Editing a nanobody against a DUF6883 protein

The target, a DUF6883 domain-containing protein from Opitutae, possibly one domain of it: MELPSKENCYVDERKVTDYLLNTSQMPAAAKARFFISCGFTLDEWPELARALKAHGQTQCVVGTTESAYGAKYEIEGPLKCPDSRSPVVRSVWQIDKDELAPRLITAYPVLK

The starting binder, a 116-residue nanobody (VHH): EVQLVESGGGLVQAGGSLRLFCAASGFTIEDYDMAWLRQAPGKRREWVALIDRGGEIDYADSVKDRFTISRDNAKNTVSLQMNSLKPEDTAIYFCARIEDDEVDLWGQGTQVTVSS

The two are predicted to dock like this:
Amino acid sequence: MELPSKENCYVDERKVTDYLLNTSQMPAAAKARFFISCGFTLDEWPELARALKAHGQTQCVVGTTESAYGAKYEIEGPLKCPDSRSPVVRSVWQIDKDELAPRLITAYPVLK
Amino acid sequence: EVQLVESGGGLVQAGGSLRLFCAASGFTIEDYDMAWLRQAPGKRREWVALIDRGGEIDYADSVKDRFTISRDNAKNTVSLQMNSLKPEDTAIYFCARIEDDEVDLWGQGTQVTVSS
Repeated sequence: MELPSKENCYVDERKVTDYLLNTSQMPAAAKARFFISCGFTLDEWPELARALKAHGQTQCVVGTTESAYGAKYEIEGPLKCPDSRSPVVRSVWQIDKDELAPRLITAYPVLK
Repeated sequence: EVQLVESGGGLVQAGGSLRLFCAASGFTIEDYDMAWLRQAPGKRREWVALIDRGGEIDYADSVKDRFTISRDNAKNTVSLQMNSLKPEDTAIYFCARIEDDEVDLWGQGTQVTVSS
């Protein structure tokens, strides 16, 4: 099962720069430490945005939920990282009511 | 039914300690990021402590080294040990479940009052 409208999925700059690469701000600080440990940097923030976009476009839907703001899709699979690792990551995407394109909500490692 | 119920609040003198508890029902806490937030009179809710589903912990700078968040997966509870309490810690403390970096379930809150 694939992300609906996957070719149009997008990652907002602020989601990356203010949360997923920001080690000083709850609730995403631990996620930021993870991505930085994989070689992503704030100076090259578009690299994480592109990696997450590709993750949403190429990996499998493992869950769906309805929310007050639309449908959410959980995508799970390897994420290509600058340090050459491909850890398993879950990215969460939402198609807002009356919108077509999935937007990234968050992403985090899947640990055993 | 999905809910969070806080307990352990009360009145304590400055320098004292309290332990807050949060009992979750209707879901498994280890599947979520869990947090404590607080709201002092006339102020916005602020993050106090967070434990993510992988066990990573974060604290607000103002409580670091004084507060300890922990989770008991067997009892399905989250706790906040608060030591060296100050009058500035006076607030309603809320347990929260975090989904996708947002609070999607709040407890009712428990009052903590620290007298000088």

The site on the target includes Ala28, Ala29, Ala30, Lys31 and Arg33 in helices, and Met26, Pro27 and Leu111 in loops. Strands contribute Lys72, Glu74, Arg90, Val92, Ile105, Thr106, Tyr108 and Pro109. Numbering is sequential along each chain and follows no antibody scheme.

Every structure and binding effect here is computed, and none is measured. Each trial edits the binder and is compared with the running best, initially the starting design.

1. What do Asp52→Ser and Asp58→Gly in CDR2 do together with Ile98→Leu in CDR3? Prediction: computed binding goes down sharply, and the edits are dropped. Before the change, Asp58 rests against target Met26 and forms a salt bridge with target Arg33, while Asp52 and Ile98 only graze target Ala30 and Pro27, respectively. The variant cannot be placed reliably. Glycine has no side chain to take over from Asp58, but any of the three edits could be responsible.

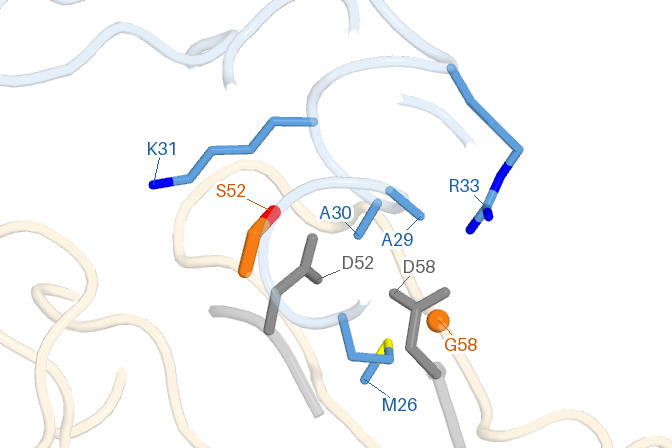
Asp58→Gly and Asp52→Ser near target Met26, Ala30 and Arg33, with old side chains in gray, new ones in orange and target residues in blue. Dashes in these pictures mark polar contacts in a single prediction; the discussion ignores those that don't recur across predictions.

2. What happens with Asp52→Leu alone? Prediction: it is expected to be very harmful, and Asp52 stays. Its slight touch on target Ala30 gives way to an uncertain pose for the whole binder. So small a contact does not explain the loss; perhaps the aspartate helps shape CDR2.

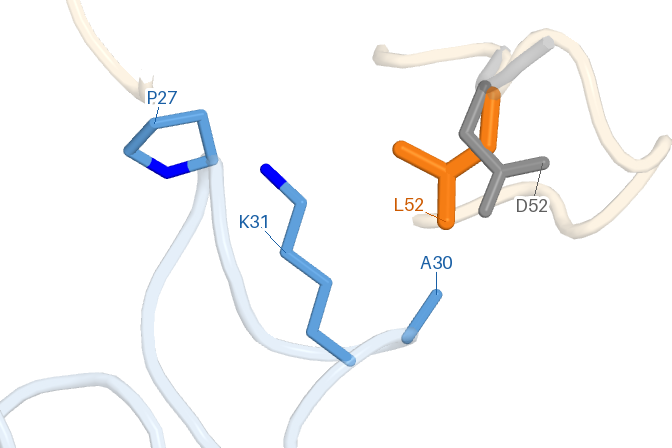
Asp52→Leu, laid onto the earlier design's pose, near target Pro27, Ala30 and Lys31.

3. How does Glu30→Ser in CDR1 fare? Prediction: the edit is neutral, and the running best is unchanged. Neither side chain makes lasting contact with the target, which probably explains why the charge can go with little effect.

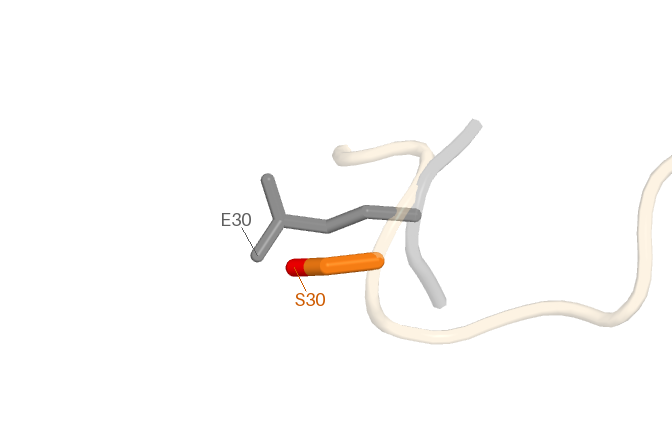
Glu30→Ser, with no target residue close enough to draw.

4. What if Glu30→Ser is combined with Ile29→Val, also in CDR1, and Ile98→Leu? Prediction: the variant ranks far worse and is set aside. Binder positions 29 and 30 have no stable target contact beforehand, Ile98 just brushes target Pro27, and no dependable pose emerges afterward. Since Ser30 alone is tolerated, suspicion falls on the other two edits. Leu98 also appears in trial 1, but is never tested alone.

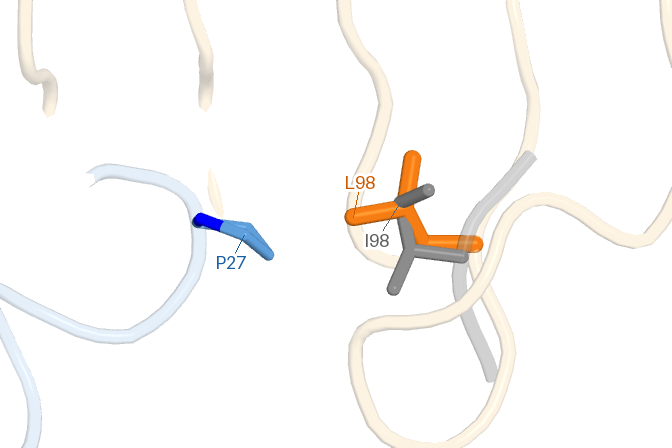
Ile98→Leu beside target Pro27.

5. What does Glu56→Arg do in CDR2? Prediction: it is strongly deleterious, so Glu56 stays. The glutamate lies against target Ala30 and pairs with target Arg33; with arginine, the binder has no convincing placement. Reversing the charge likely turns an attraction into a repulsion.

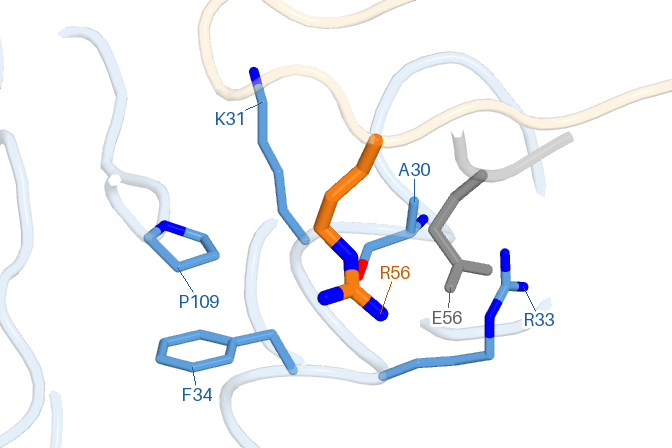
Glu56→Arg near target Ala30, Lys31 and Arg33.

6. What follows from Asp101→Gly in CDR3? Prediction: computed binding goes down, and the edit is discarded. On the target, Asp101 fits against Pro27 and Lys31, forms a salt bridge with Lys31 and hydrogen-bonds to Thr106. The glycine variant's pose is unresolved, plausibly because it has no side chain to do this work.

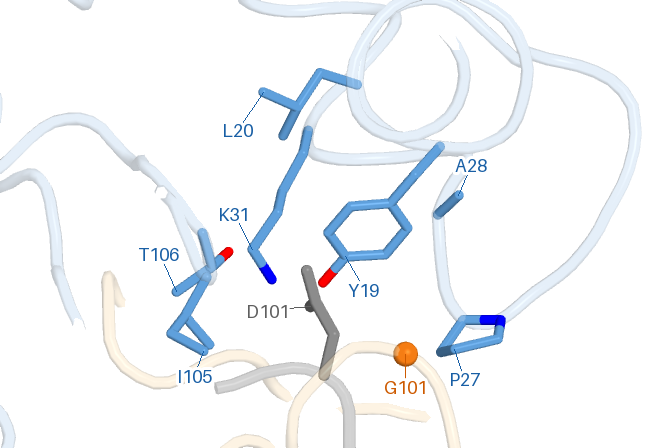
Asp101→Gly near target Pro27, Lys31 and Thr106.

7. How do Arg53→Lys and Tyr59→Ser in CDR2 combine with Asp100→Asn in CDR3? Prediction: the set ranks worse and is not kept. Lys53 preserves the hydrogen bond to target Tyr108 but loses the arginine's packing there, along with its closeness to the like-charged target Arg90. Ser59 skims target Met26, as the tyrosine does. Asn100 still meets target Ile105 and Thr106 and adds Val92, but gives up the salt bridge to target Lys72. Binder Glu56 also loses contact with target Ala30. The missing salt bridge is a plausible cost, though no edit is isolated.

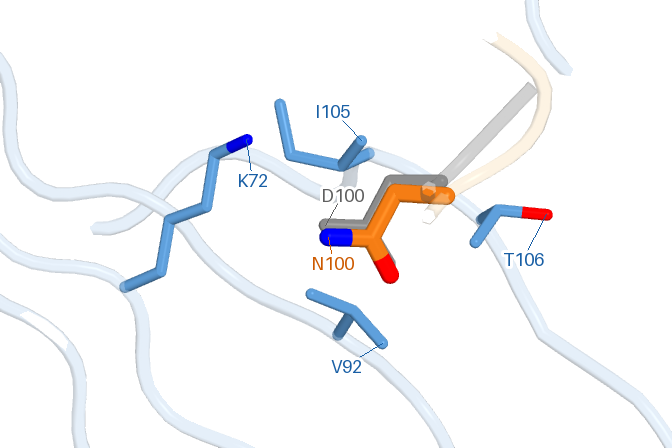
Asp100→Asn among target Lys72, Val92, Ile105 and Thr106.

8. What comes of Gly54→Leu and Asp58→Thr in CDR2, with Ile98→Val? Prediction: the combination is beneficial and becomes the running best. Where Gly54 only grazes target Leu111, leucine settles against target Pro109. Thr58 keeps the contact with target Met26, adds Ala29, and holds Arg33 by a hydrogen bond in place of the salt bridge. Val98 sits more firmly on target Pro27 than isoleucine does. Elsewhere, binder Asp33 loses its salt bridge to target Lys31, binder Leu50 leaves target Met26, and binder Glu56 leaves target Ala30. Improved nonpolar packing may outweigh these losses, but the credit belongs to the three edits as a group.

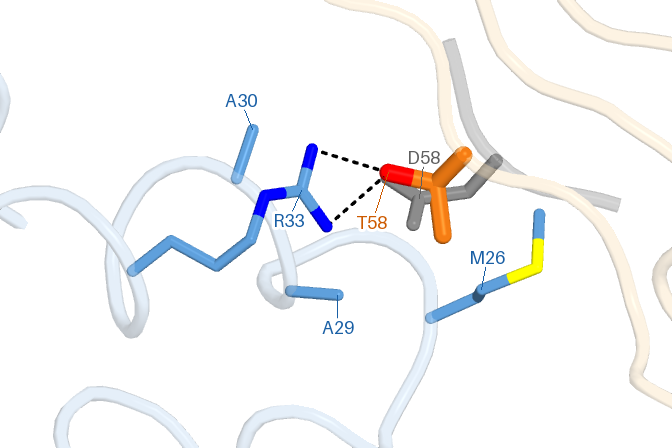
Asp58→Thr near target Met26, Ala29, Ala30 and Arg33.

9. What is the effect of Asp101→Tyr? Prediction: it is expected to be very harmful, and Asp101 remains. The aspartate's links to target Pro27, Lys31 and Thr106 give way to an unreliable pose. Both glycine and tyrosine lack the charge that pairs with Lys31, and the large ring may also crowd the site.

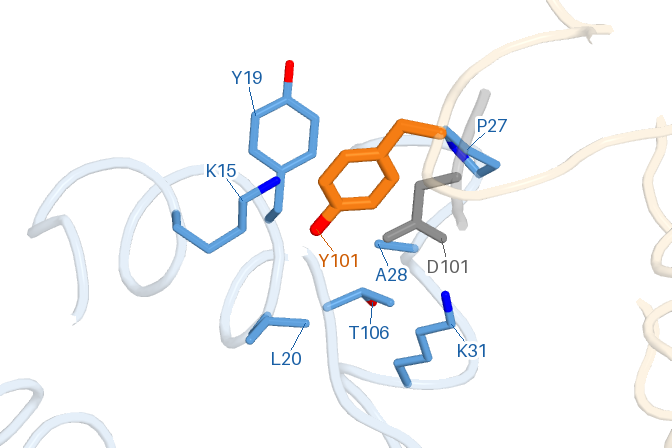
Asp101→Tyr, laid onto the earlier design's pose, near target Pro27, Lys31 and Thr106.

10. How does Glu56→Pro fare? Prediction: computed binding goes down, so the glutamate is retained. Proline trades the salt bridge with target Arg33 for glancing contact with target Ala30 and Arg33. Binder Asp33 regains its bridge to target Lys31, and binder Arg53 gains packing and a hydrogen bond with target Tyr108, evidently without making up the loss. With trial 5, this suggests that position 56 needs its negative charge.

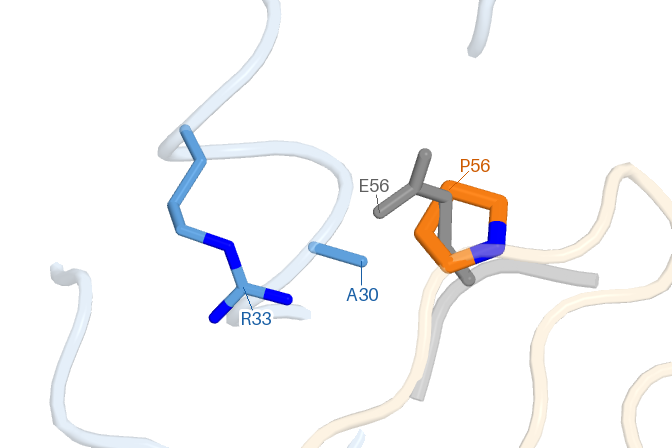
Glu56→Pro beside target Ala30 and Arg33.

11. What does Thr58→Phe do? Prediction: the variant ranks far worse and is dropped. Threonine nestles against target Met26 and Ala29 while hydrogen-bonding to target Arg33; with phenylalanine, the binder's position is uncertain. The ring cannot supply that bond and may be too large. Aspartate and threonine, which both work here in the models, are small and polar.

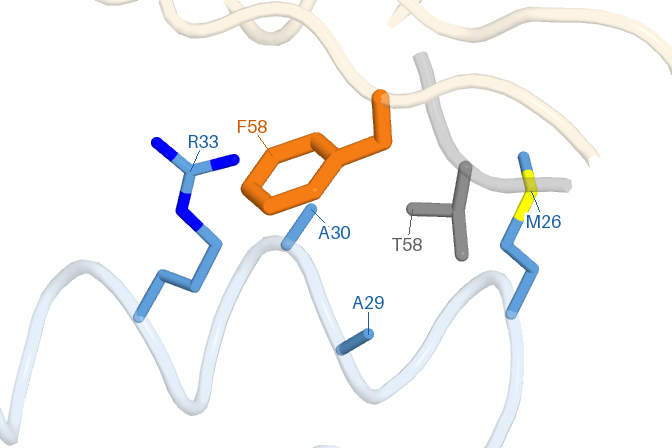
Thr58→Phe near target Met26, Ala29 and Arg33.

12. What about Leu50→Phe in CDR2? Prediction: it is strongly deleterious, and Leu50 stays. Leucine rests on target Pro27, whereas the variant yields no trustworthy complex. Both side chains are hydrophobic, so size or shape is the likelier problem.

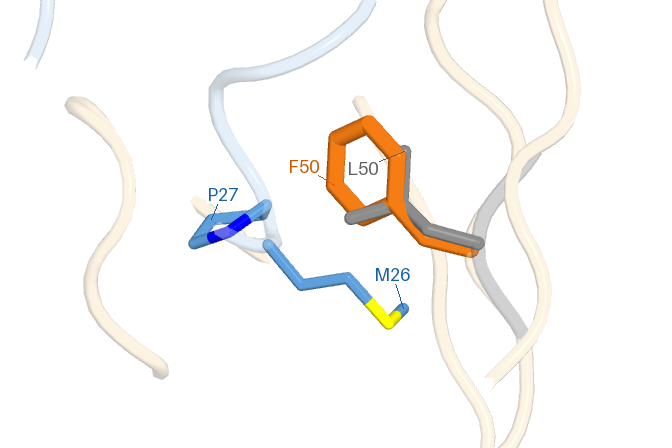
Leu50→Phe beside target Met26 and Pro27.

13. What happens with Glu99→Leu in CDR3? Prediction: computed binding goes up, and this is the new running best. Neither residue contacts the target consistently, although binder Arg53 gains a hydrogen bond to target Tyr108 and binder Leu54 reaches target Lys112. In the starting design Glu99 lies near target Glu74, so removing its charge may ease a repulsion. Direct contacts do not settle the reason.

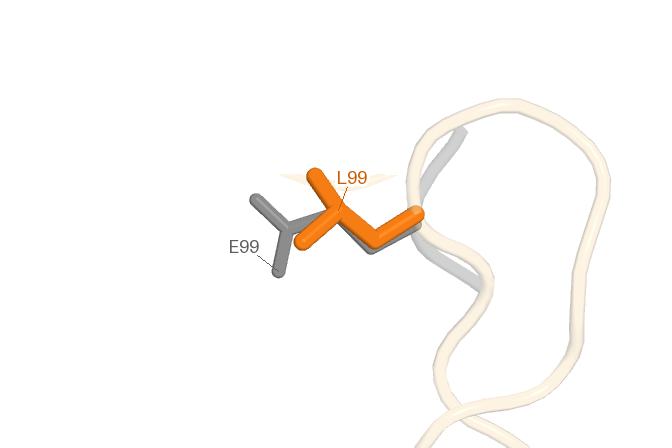
Glu99→Leu, with no target residue near enough to be shown.

14. How does Tyr59→Ile compare? Prediction: it is harmless but brings no clear gain, so Tyr59 is kept. Both residues only brush target Met26, suggesting that this position sits at the margin of the interface.

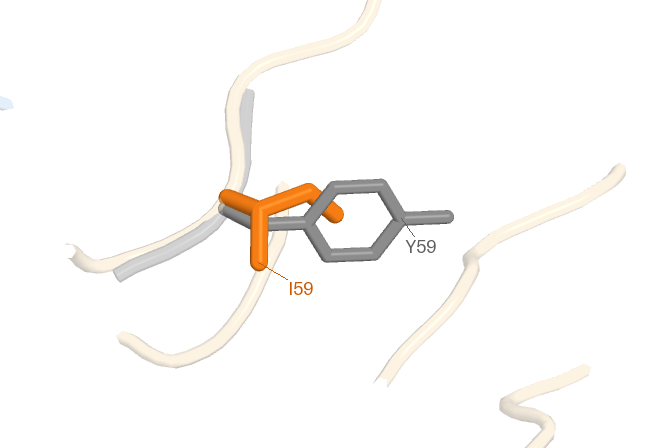
Tyr59→Ile, with no target residue within drawing range.

15. What do Leu50→Met and Ile57→Gln in CDR2 do alongside Asp101→Gln? Prediction: computed binding falls steeply, and none is carried forward. Beforehand, Leu50 meets target Pro27, the backbone of Ile57 hydrogen-bonds to target Arg33, and Asp101 engages target Pro27, Lys31 and Thr106. The variant has no settled pose. Glutamine can hydrogen-bond but cannot form a salt bridge, which fits the earlier losses at position 101, though the other edits may contribute.

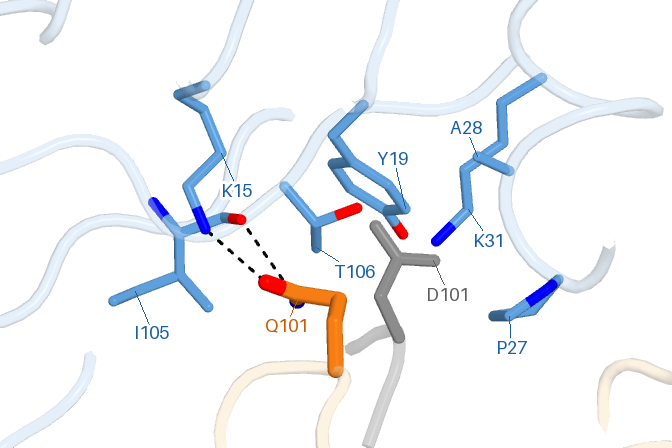
Asp101→Gln near target Pro27, Lys31 and Thr106.

16. What results from Arg53→Ser, Tyr59→Arg and Asp101→Ser? Prediction: the set is very harmful and is discarded. It replaces the arginine that packs and hydrogen-bonds with target Tyr108, the tyrosine that skims target Met26, and the aspartate paired with target Lys31. No reliable placement is found. Losing the charge at position 101 is again a likely factor, but the effects cannot be separated.

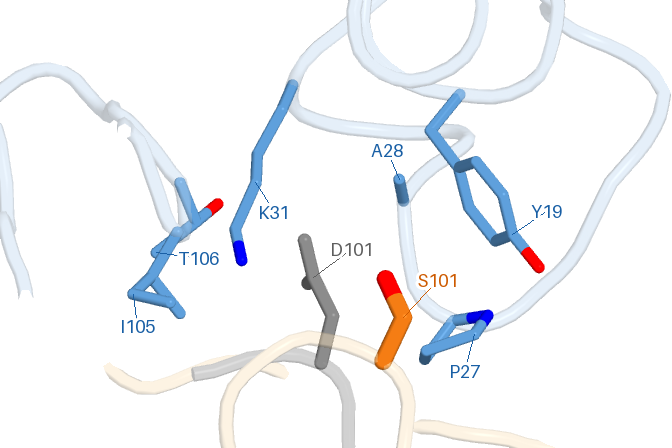
Asp101→Ser, laid onto the earlier design's pose, near target Pro27, Lys31 and Thr106.

17. What does Asp33→Glu do in CDR1? Prediction: it is helpful and joins the running best. Asp33 hardly reaches target Lys31 in this background, whereas Glu33 forms a salt bridge with it. Glutamate carries the same charge on a side chain one carbon longer, which probably closes the gap.

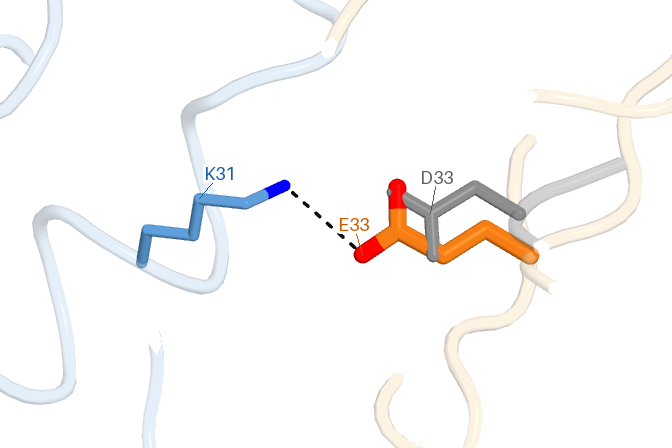
Asp33→Glu beside target Lys31.

The overall best carries Asp33→Glu, Gly54→Leu, Asp58→Thr, Ile98→Val and Glu99→Leu. It ranks far better than the start in predicted binding, and its interface is modelled with confidence.

Its sequence is: EVQLVESGGGLVQAGGSLRLFCAASGFTIEDYEMAWLRQAPGKRREWVALIDRLGEITYADSVKDRFTISRDNAKNTVSLQMNSLKPEDTAIYFCARVLDDEVDLWGQGTQVTVSS

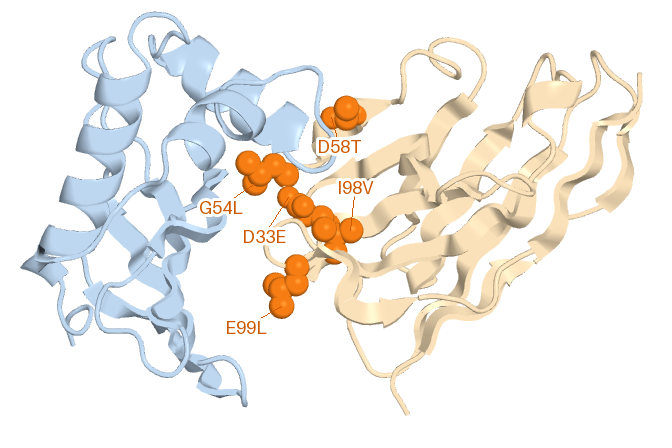
The whole final complex, with the target in pale blue, the binder in pale orange and the side chains that differ from the start as orange spheres.

What does this target want from a binder? The predictions favor acidic side chains facing its positive charges: Asp101 and Glu33 at target Lys31, Glu56 at target Arg33 and, less firmly established, Asp100 at target Lys72. Asp101 also hydrogen-bonds to target Thr106, and every variant replacing it ranks worse. Position 58 suits a small polar residue such as threonine, which joins the backbone of binder Ile57 in holding target Arg33.

Around these polar links, the models favor well-fitted nonpolar contacts. Binder framework residue Trp47 covers target Met26 and Pro27, binder Leu50 meets target Pro27, and binder Leu54 lies against target Pro109 and Leu111. Binder Arg53 rests on target Tyr108, despite the nearby target Arg90. Leucine is preferred to glutamate at binder position 99, while positions 30 and 59 tolerate the single edits tried.

The predictions argue against removing the charge at binder positions 56 or 101, putting aromatic rings at 50, 58 or 101, and replacing Asp52 with leucine. They also advise caution with Leu98, which appears only in combinations that rank far worse.